# Fitting a nanobody to a BRICHOS domain-containing protein

The target was a BRICHOS domain-containing protein from the frog Eleutherodactylus coqui: MLLLGLFALFVNPLFADEAFQFVGQGYNGEREYHTVNINEQVKVVVLNVYSGAQSANAVFDYSQNIVAYQMPYKGICVLAHMDIATFPGLGRINEWIHTKREQKKDLEELHKHYFVTNQQVNDIAMYGNAVESLCWGIPTYWAREYNTPREELGAEGCAGIHLFCLRIGLCAGFHL

The starting binder was a 112-residue nanobody: EVQLVESGGGLVQAGGSLRLSCVASGIPLSVLTKAWYRQPPGNERDWVATIFDDDAKYADSVKGRFTVSRDNAKNTLYLQMNSLEPEDTATYYCWDSQRIIWGQGTLVTVSS

In silico complex, binder last:
Amino acid sequence: MLLLGLFALFVNPLFADEAFQFVGQGYNGEREYHTVNINEQVKVVVLNVYSGAQSANAVFDYSQNIVAYQMPYKGICVLAHMDIATFPGLGRINEWIHTKREQKKDLEELHKHYFVTNQQVNDIAMYGNAVESLCWGIPTYWAREYNTPREELGAEGCAGIHLFCLRIGLCAGFHL
Amino acid sequence: EVQLVESGGGLVQAGGSLRLSCVASGIPLSVLTKAWYRQPPGNERDWVATIFDDDAKYADSVKGRFTVSRDNAKNTLYLQMNSLEPEDTATYYCWDSQRIIWGQGTLVTVSS
Repeated sequence: MLLLGLFALFVNPLFADEAFQFVGQGYNGEREYHTVNINEQVKVVVLNVYSGAQSANAVFDYSQNIVAYQMPYKGICVLAHMDIATFPGLGRINEWIHTKREQKKDLEELHKHYFVTNQQVNDIAMYGNAVESLCWGIPTYWAREYNTPREELGAEGCAGIHLFCLRIGLCAGFHL
Repeated sequence: EVQLVESGGGLVQAGGSLRLSCVASGIPLSVLTKAWYRQPPGNERDWVATIFDDDAKYADSVKGRFTVSRDNAKNTLYLQMNSLEPEDTATYYCWDSQRIIWGQGTLVTVSS
């Protein structure tokens, strides 16, 4: 009788099985498929957009204040530090999910602009399990958020990602 | 616990065909966004194909030659590779984007 105690089993999955999903319109009118999966225990959000060449996967790690963007067509991952003052917190992500489910209004999109540097990330494991898994075996570069026009940064190429309620611009001094 | 296990790799001559399988365990395949990646020897991982619901997209280098499909009853994702070329030589990985989980990989070698 005392051999097994199932009452001590706490079911806290690392990620919720019920990711939030919706279909949006892409740049050329193509359908975009979006998913958002939140693990509140470790403060990680996984975001995915399936949009052909502009497909992307992202991790927002709020415990380390790190953002990672993985772009399959470009073959790279990009890491950036969160700007706590302007980057949407977990509460805001949840509010966006609620509003999208009700479909009562179009949400204003938040724009984030990054310059991708040539500085490679040497030890991806330092930035948590989710970032490490997202970028495993993929060339990974540091990026810095900026507010100035890209012309002043010497950018040679830019890529855009529509990721949930975010419009992410990534520019580099090399071809993305 | 969620796991992805690839199989079906091997040696094949150029112009040949091969079908890779990826068996998911611990979660129904139908709730995953599934992709295939490949890593050529000494190189970085490249995206190959993604399937979401019944919509599939392919890298330009494999378009028209590769087909991704799934069998939800067997909890298995497939990659049918036709008209294989030596540059298709790579370790092929199954990937779930929602949980960011990779399989262990299966090696495909295409000889001239």

Residues are numbered sequentially along each chain, rather than by an antibody scheme. All structures and outcomes here are computed predictions, untested by experiment.

The site combined target strands carrying Tyr33, Asn37, Val46, Asn48 and Tyr50 with a helix carrying Ala130, Ser133 and Leu134. The nanobody's second binding loop, CDR2, gathered around target Tyr50, while its third, CDR3, reached both strands and helix. Its framework met target Gln70, Pro72, Tyr73 and the loop from Trp136 to Pro139.

Each candidate was made by mutating the best binder so far, called the template.

## Candidate 1

The binder received leucine in place of Phe52, which lay against target Tyr33 and Tyr50, and arginine in place of Ser97, whose backbone hydrogen-bonded to target Asn48. Predicted binding trailed the template's by a wide margin. No reliable pose emerged, and the pair alone could not show which mutation was responsible.

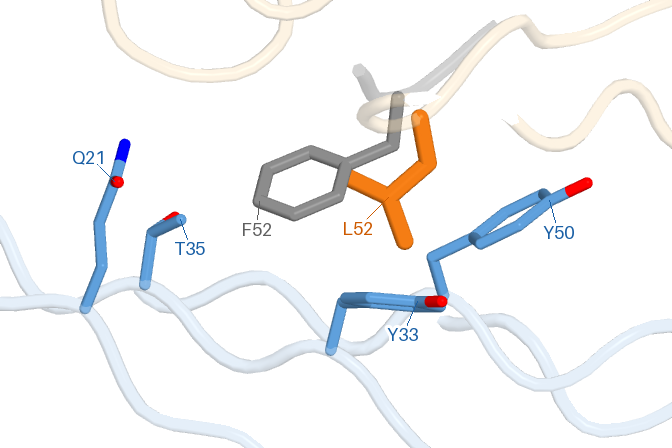
Leucine (orange) in place of Phe52 (gray), overlaid on the template's pose near target Tyr33 and Tyr50 (blue). Here and below, any dashes link polar atoms that lie close in one sampled model; only those that persist from model to model count as bonds in the text.

## Candidate 2

Tyrosine in place of Lys57 came with histidine in place of Trp95. The lysine had touched target Tyr50 and hydrogen-bonded to it through the backbone; the tryptophan had met target Asn57 and Leu134. Carrying both, the nanobody was predicted to be a much weaker binder. It had no dependable pose to explain why.

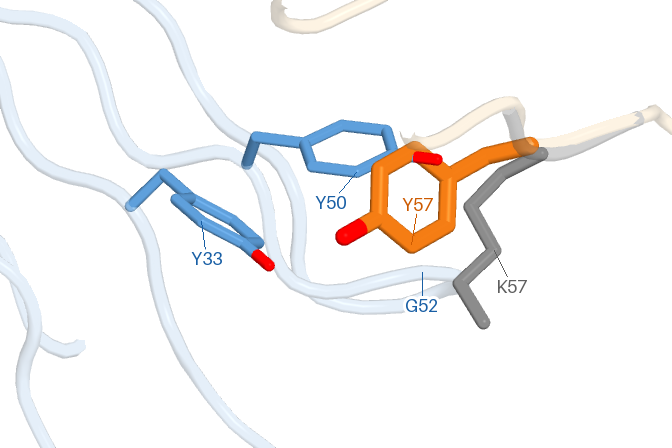
Tyrosine in place of Lys57, overlaid on the template's pose near target Tyr33, Tyr50 and Gly52.

## Candidate 3

Histidine went in place of Ile100, which nestled against target Val46, Ala130 and Ser133. The variant's computed affinity was far lower than the template's. Its placement was uncertain, but a polar ring plausibly suited this small, largely nonpolar patch poorly.

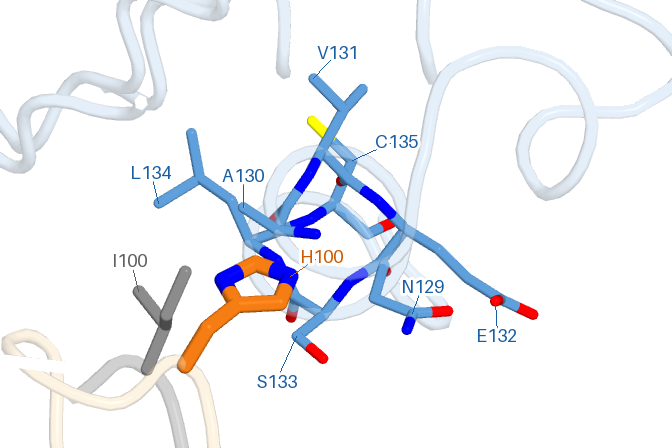
Histidine in place of Ile100, overlaid on the template's pose near target Ala130, Ser133 and Leu134.

## Candidate 4

Leucine in place of Phe52 was tried alone, removing the ring beside target Tyr33 and Tyr50. The prediction flagged it as much looser than the template. No convincing pose remained. Since leucine is also hydrophobic, the two tyrosines probably favored phenylalanine's broad aromatic face.

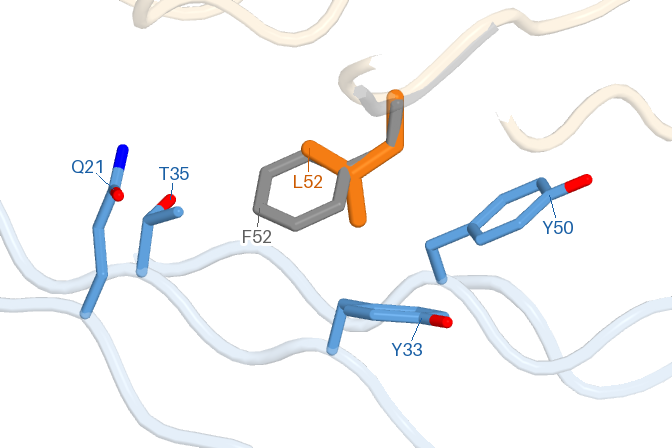
Leucine in place of Phe52, overlaid on the template's pose near target Gln21, Tyr33, Thr35 and Tyr50.

## Candidate 5

This candidate had threonine in place of Trp95, beside target Asn57 and Leu134, and phenylalanine in place of Ile100, beside target Val46, Ala130 and Ser133. Modelled binding fell far behind the template's, with no settled pose. Shrinking one side chain may have left a gap, or enlarging the other may have crowded the helix.

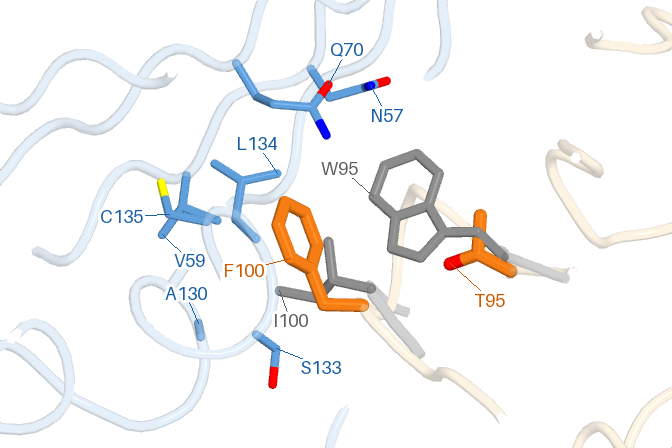
Threonine in place of Trp95 and phenylalanine in place of Ile100, overlaid on the template's pose near target Asn57, Ala130 and Leu134.

## Candidate 6

Leucine in place of Lys57 accompanied asparagine in place of Gln98. The old residues had made backbone hydrogen bonds to target Tyr50 and Asn37, respectively. With this pair, the nanobody was expected to be a stronger binder, and it became the template.

Binder Leu57 rested on target Gly52, while Asn98 kept the bond to target Asn37 and added one to target Asn48. Elsewhere, binder Arg45 gained packing against target Gly137, and the backbone of binder Ile100 bonded to target Ser133. The shorter amide perhaps matched the polar strand surface better, although neither mutation was tested alone.

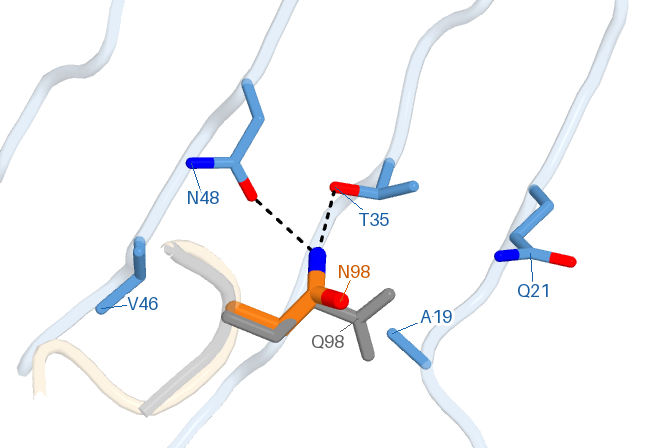
Asparagine in place of Gln98, with target Thr35, Val46 and Asn48.

## Candidate 7

Isoleucine went in place of Trp95, now against target Ser133 and Leu134, and lysine in place of Ser97, the backbone partner of target Asn48. Predicted affinity dropped far below the template's, and the binder could not be placed reliably. Losing the large ring or adding a charge could each have been costly.

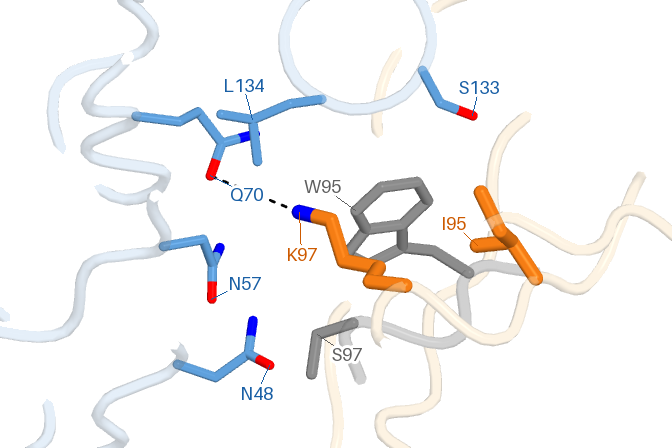
Isoleucine in place of Trp95 and lysine in place of Ser97, with target Asn48, Asn57 and Leu134.

## Candidate 8

Threonine in place of Ile100 changed the side chain facing target Val46, Ala130 and Ser133. It was flagged as much looser in predicted binding, with no clear pose. Threonine branches like isoleucine but is smaller and carries a hydroxyl, suggesting that this patch needed more hydrocarbon.

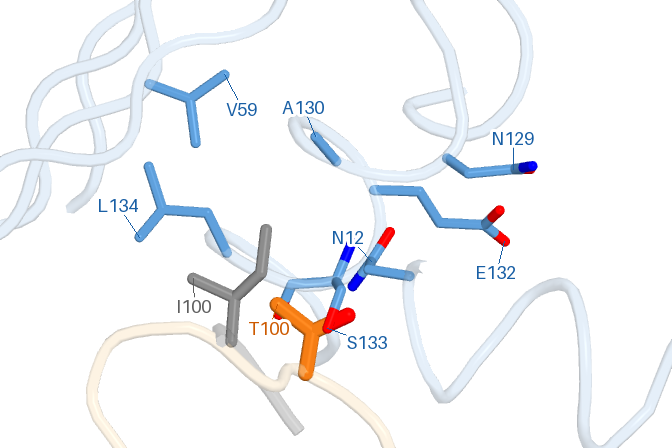
Threonine in place of Ile100, overlaid on the template's pose near target Ala130, Ser133 and Leu134.

## Candidate 9

The mutations were lysine in place of Asp55, which touched target Tyr50, and isoleucine in place of Ser97, which bonded to target Asn48. Computed binding lagged far behind the template's.

Binder Lys55 still met target Tyr50, and Ile97 lay against target Asn48 and Asn57. However, the nanobody shifted, position 97 lost its backbone hydrogen bond, and binder Thr50 left target Tyr50. The new packing apparently did not repay those losses.

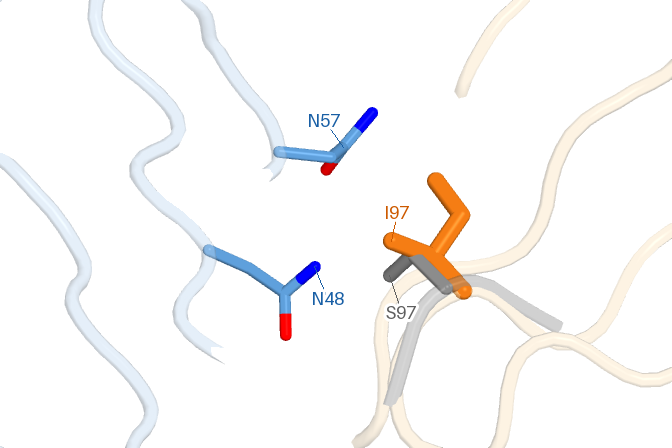
Isoleucine in place of Ser97, with target Asn48 and Asn57.

## Candidate 10

Arginine in place of Ser97, the partner of target Asn48, was paired with methionine in place of Ile101, which touched target Val11. Carrying these, the nanobody was modelled as a far weaker binder, without a trustworthy pose. A positive charge at 97 was again a suspect, though it had always come with another mutation.

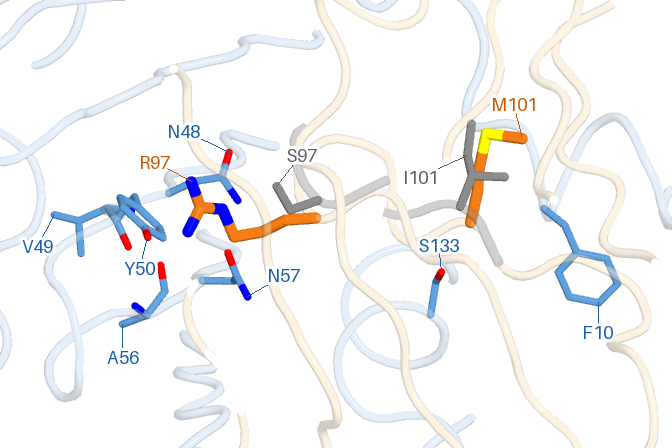
Arginine in place of Ser97 and methionine in place of Ile101, overlaid on the template's pose near target Phe10, Asn48 and Asn57.

## Candidate 11

Leucine in place of Val31 and phenylalanine in place of Tyr58 altered residues that only grazed target Gln21 and Tyr73, respectively. Expected affinity was lower than the template's. The binder moved, with Leu31 reaching target Glu18 and the Phe58 backbone bonding to target Tyr73. These added contacts did not explain the decline.

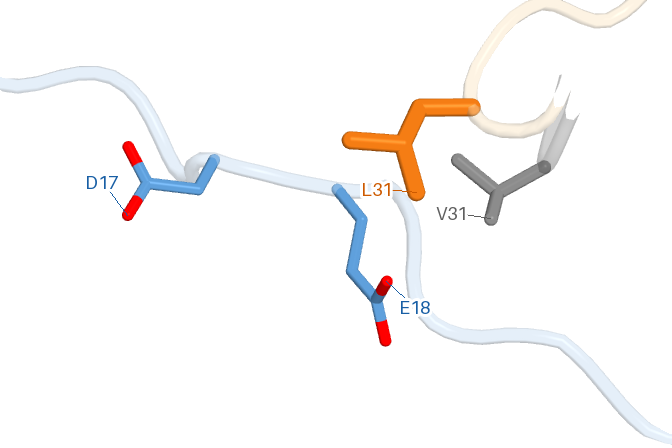
Leucine in place of Val31 near target Asp17 and Glu18, with the template overlaid on the new pose.

## Candidate 12

Isoleucine went in place of Ala56, which brushed target Tyr50, and threonine in place of Ile101, which leaned on target Val11. The prediction marked the pair as much looser than the template. With no reliable pose, crowding at 56 and lost nonpolar contact at 101 both remained possible causes.

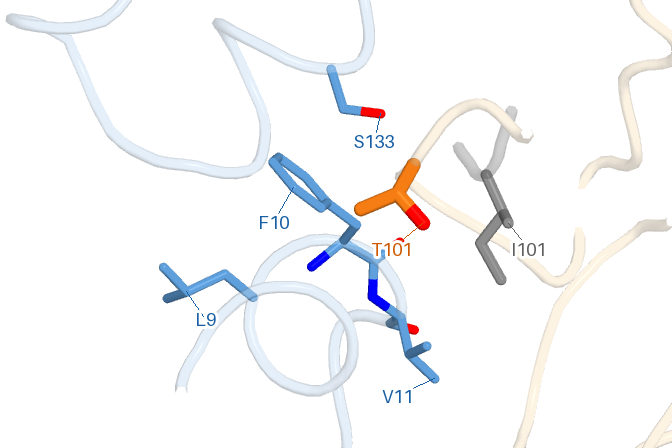
Threonine in place of Ile101, overlaid on the template's pose near target Leu9, Phe10 and Val11.

## Candidate 13

Isoleucine in place of Asp55, beside target Tyr50, came with phenylalanine in place of Arg99. The arginine had touched target Phe15 and hydrogen-bonded to the backbone of target Ala16 and Asp17. Predicted binding fell far short of the template's.

In a shifted pose, binder Ile55 had no steady partner and Phe99 only skimmed target Asn12 and Leu14. Binder Phe52 gained target Gln21 and Thr35, but Leu57 left target Gly52 and Asn98 lost its bonds to target Asn37 and Asn48. Phenylalanine cannot replace arginine's side-chain hydrogen bonds, which may have unsettled the loop.

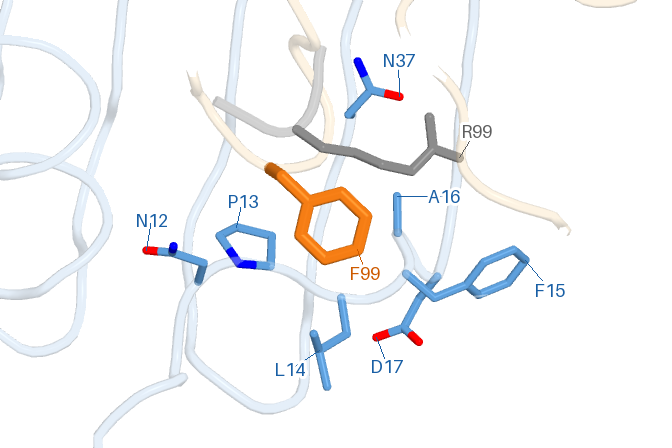
Phenylalanine in place of Arg99, with target Asn12, Leu14, Phe15, Ala16 and Asp17.

## Candidate 14

Lysine returned in place of Leu57, which rested on target Gly52, alongside histidine in place of Ile100, next to target Val46, Ala130 and Ser133. So changed, the nanobody was predicted to bind much more weakly. No firm pose emerged, and the histidine was the likelier cause, given its effect alone in candidate 3.

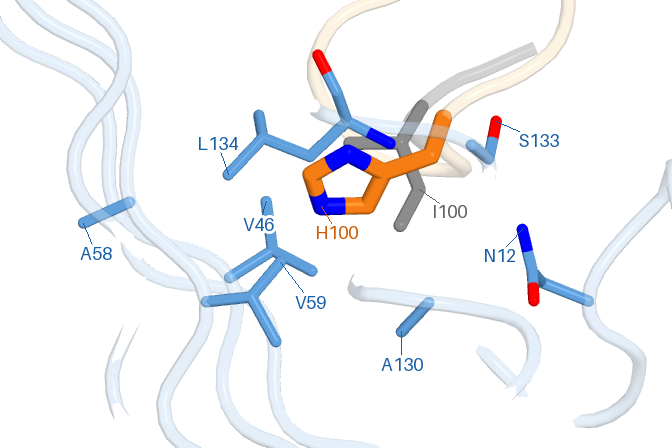
Histidine in place of Ile100, overlaid on the template's pose near target Val46, Ala130 and Leu134.

## Candidate 15

This candidate carried threonine in place of Val31, which grazed target Gln21, and leucine in place of Ile100, against target Val46, Ala130 and Ser133. Its computed affinity was higher, and it became the template.

The backbone of binder Thr31 bonded to target Gln21. Binder Leu100 packed against target Val46, Ala130 and now Leu134, keeping the backbone bond to Ser133, while binder Trp95 gained target Gln70. Leucine branches farther from the backbone than isoleucine and may have fitted the patch better, though Thr31 could share the credit.

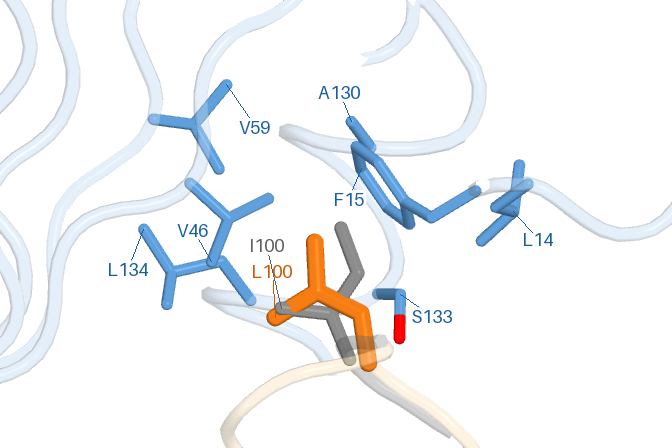
Leucine in place of Ile100, with target Val46, Ala130, Ser133 and Leu134.

## Candidate 16

Two starting residues returned: glutamine in place of Asn98, which bonded to target Asn37 and Asn48, and isoleucine in place of Leu100, which met target Val46, Ala130 and Leu134. The pair was flagged as far looser in modelled binding.

The pose changed, leaving binder Gln98 scarcely touching target Asn37. Binder Ile100 lacked the contact with target Leu134 and the bond to Ser133, and binder Trp95 lost target Gln70. This supported keeping Asn98 and Leu100 without separating their contributions.

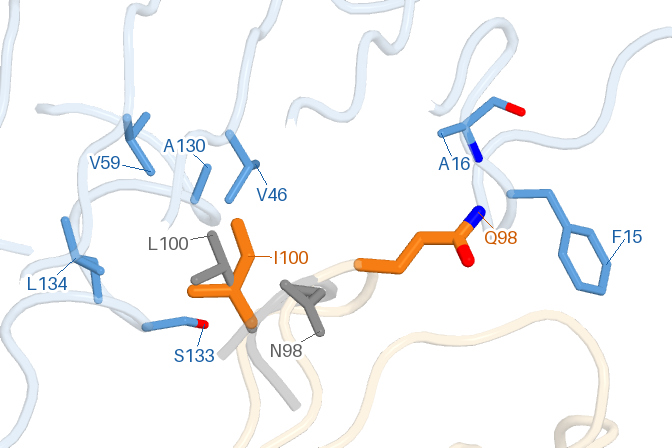
Glutamine in place of Asn98 and isoleucine in place of Leu100, with target Val46, Ala130, Ser133 and Leu134.

## Candidate 17

Tyrosine went in place of Ser97, which engaged target Asn48 through its backbone. Predicted binding surpassed the template's, and the mutation was kept.

Binder Tyr97 preserved that bond and packed against target Asn48 and Asn57, while binder Trp95 gave up target Asn57. Binder Asn98 now bonded to target Asn37 through its side chain instead of its backbone. The flat ring probably helped by covering the target's amides while leaving the existing anchor intact.

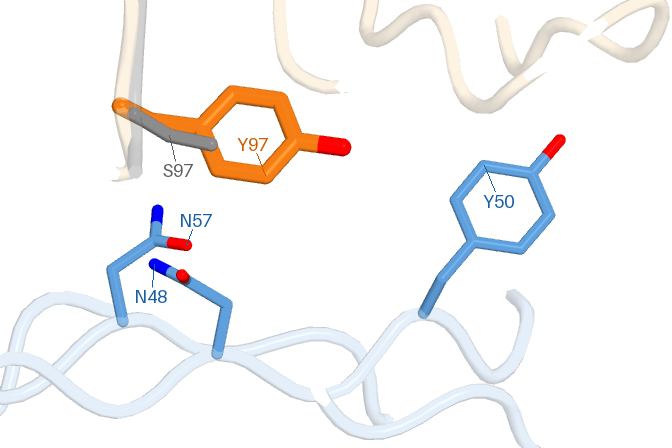
Tyrosine in place of Ser97, with target Asn48, Tyr50 and Asn57.

## Candidate 18

Threonine in place of Lys34 and arginine in place of Asp53 changed two residues with no lasting target contact. Expected affinity was far lower than the template's.

Binder Arg53 reached target Tyr33, but binder Trp95, Tyr97 and Asn98 lost their packing against target Gln70, Asn48 and Thr35, respectively. One or both old residues may have supported the binding loops indirectly.

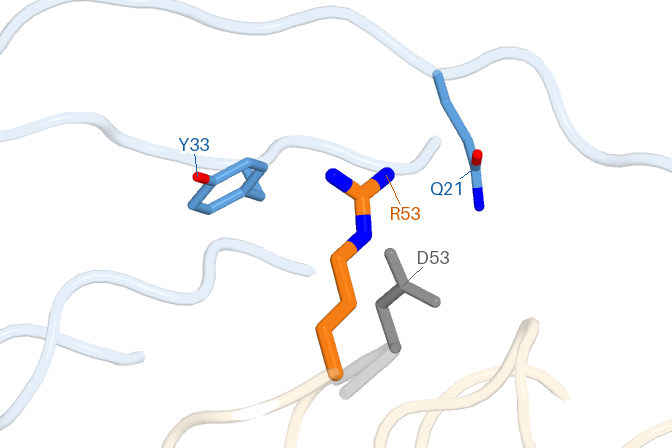
Arginine in place of Asp53, with target Gln21 and Tyr33.

## What this target wants from a binder

The best design was candidate 17: EVQLVESGGGLVQAGGSLRLSCVASGIPLSTLTKAWYRQPPGNERDWVATIFDDDALYADSVKGRFTVSRDNAKNTLYLQMNSLEPEDTATYYCWDYNRLIWGQGTLVTVSS

It carried threonine in place of Val31, leucine in place of Lys57, tyrosine in place of Ser97, asparagine in place of Gln98 and leucine in place of Ile100. Its predicted binding was far better than the starting nanobody's, with a confidently modelled interface.

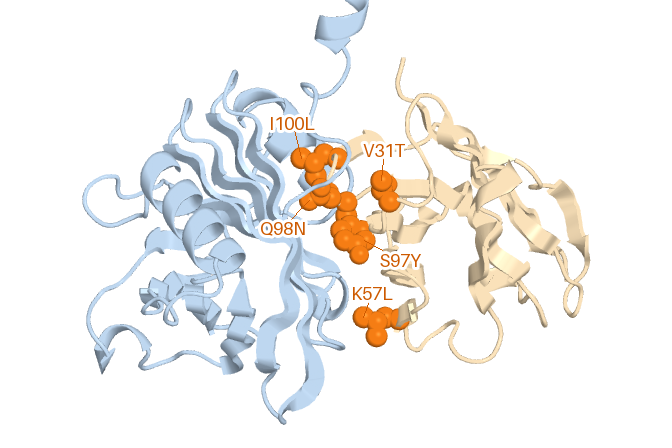
The whole final complex, with the target pale blue, the binder pale orange and the mutated side chains as orange spheres.

The predictions favored a CDR3 matched to two kinds of surface. Against target Val46, Ala130 and Leu134, binder position 100 needed an aliphatic side chain, with leucine in the best design. Along the asparagine-rich strands, they favored tyrosine at 97 and, less certainly, the short amide of asparagine at 98. Binder Trp95 and Arg99 appeared worth preserving, although neither was replaced alone.

In CDR2, they favored aromatic Phe52 against target Tyr33 and Tyr50, with binder Thr50, Asp55, Ala56 and Leu57 also surrounding target Tyr50. Framework residues Tyr37, Glu44, Arg45, Trp47 and Trp102 completed the interface and were never varied.

The clearest things to avoid were histidine or threonine at 100 and leucine at 52. Paired mutations also argued against a positive charge at 97, and against assuming that a residue without target contacts is free to change.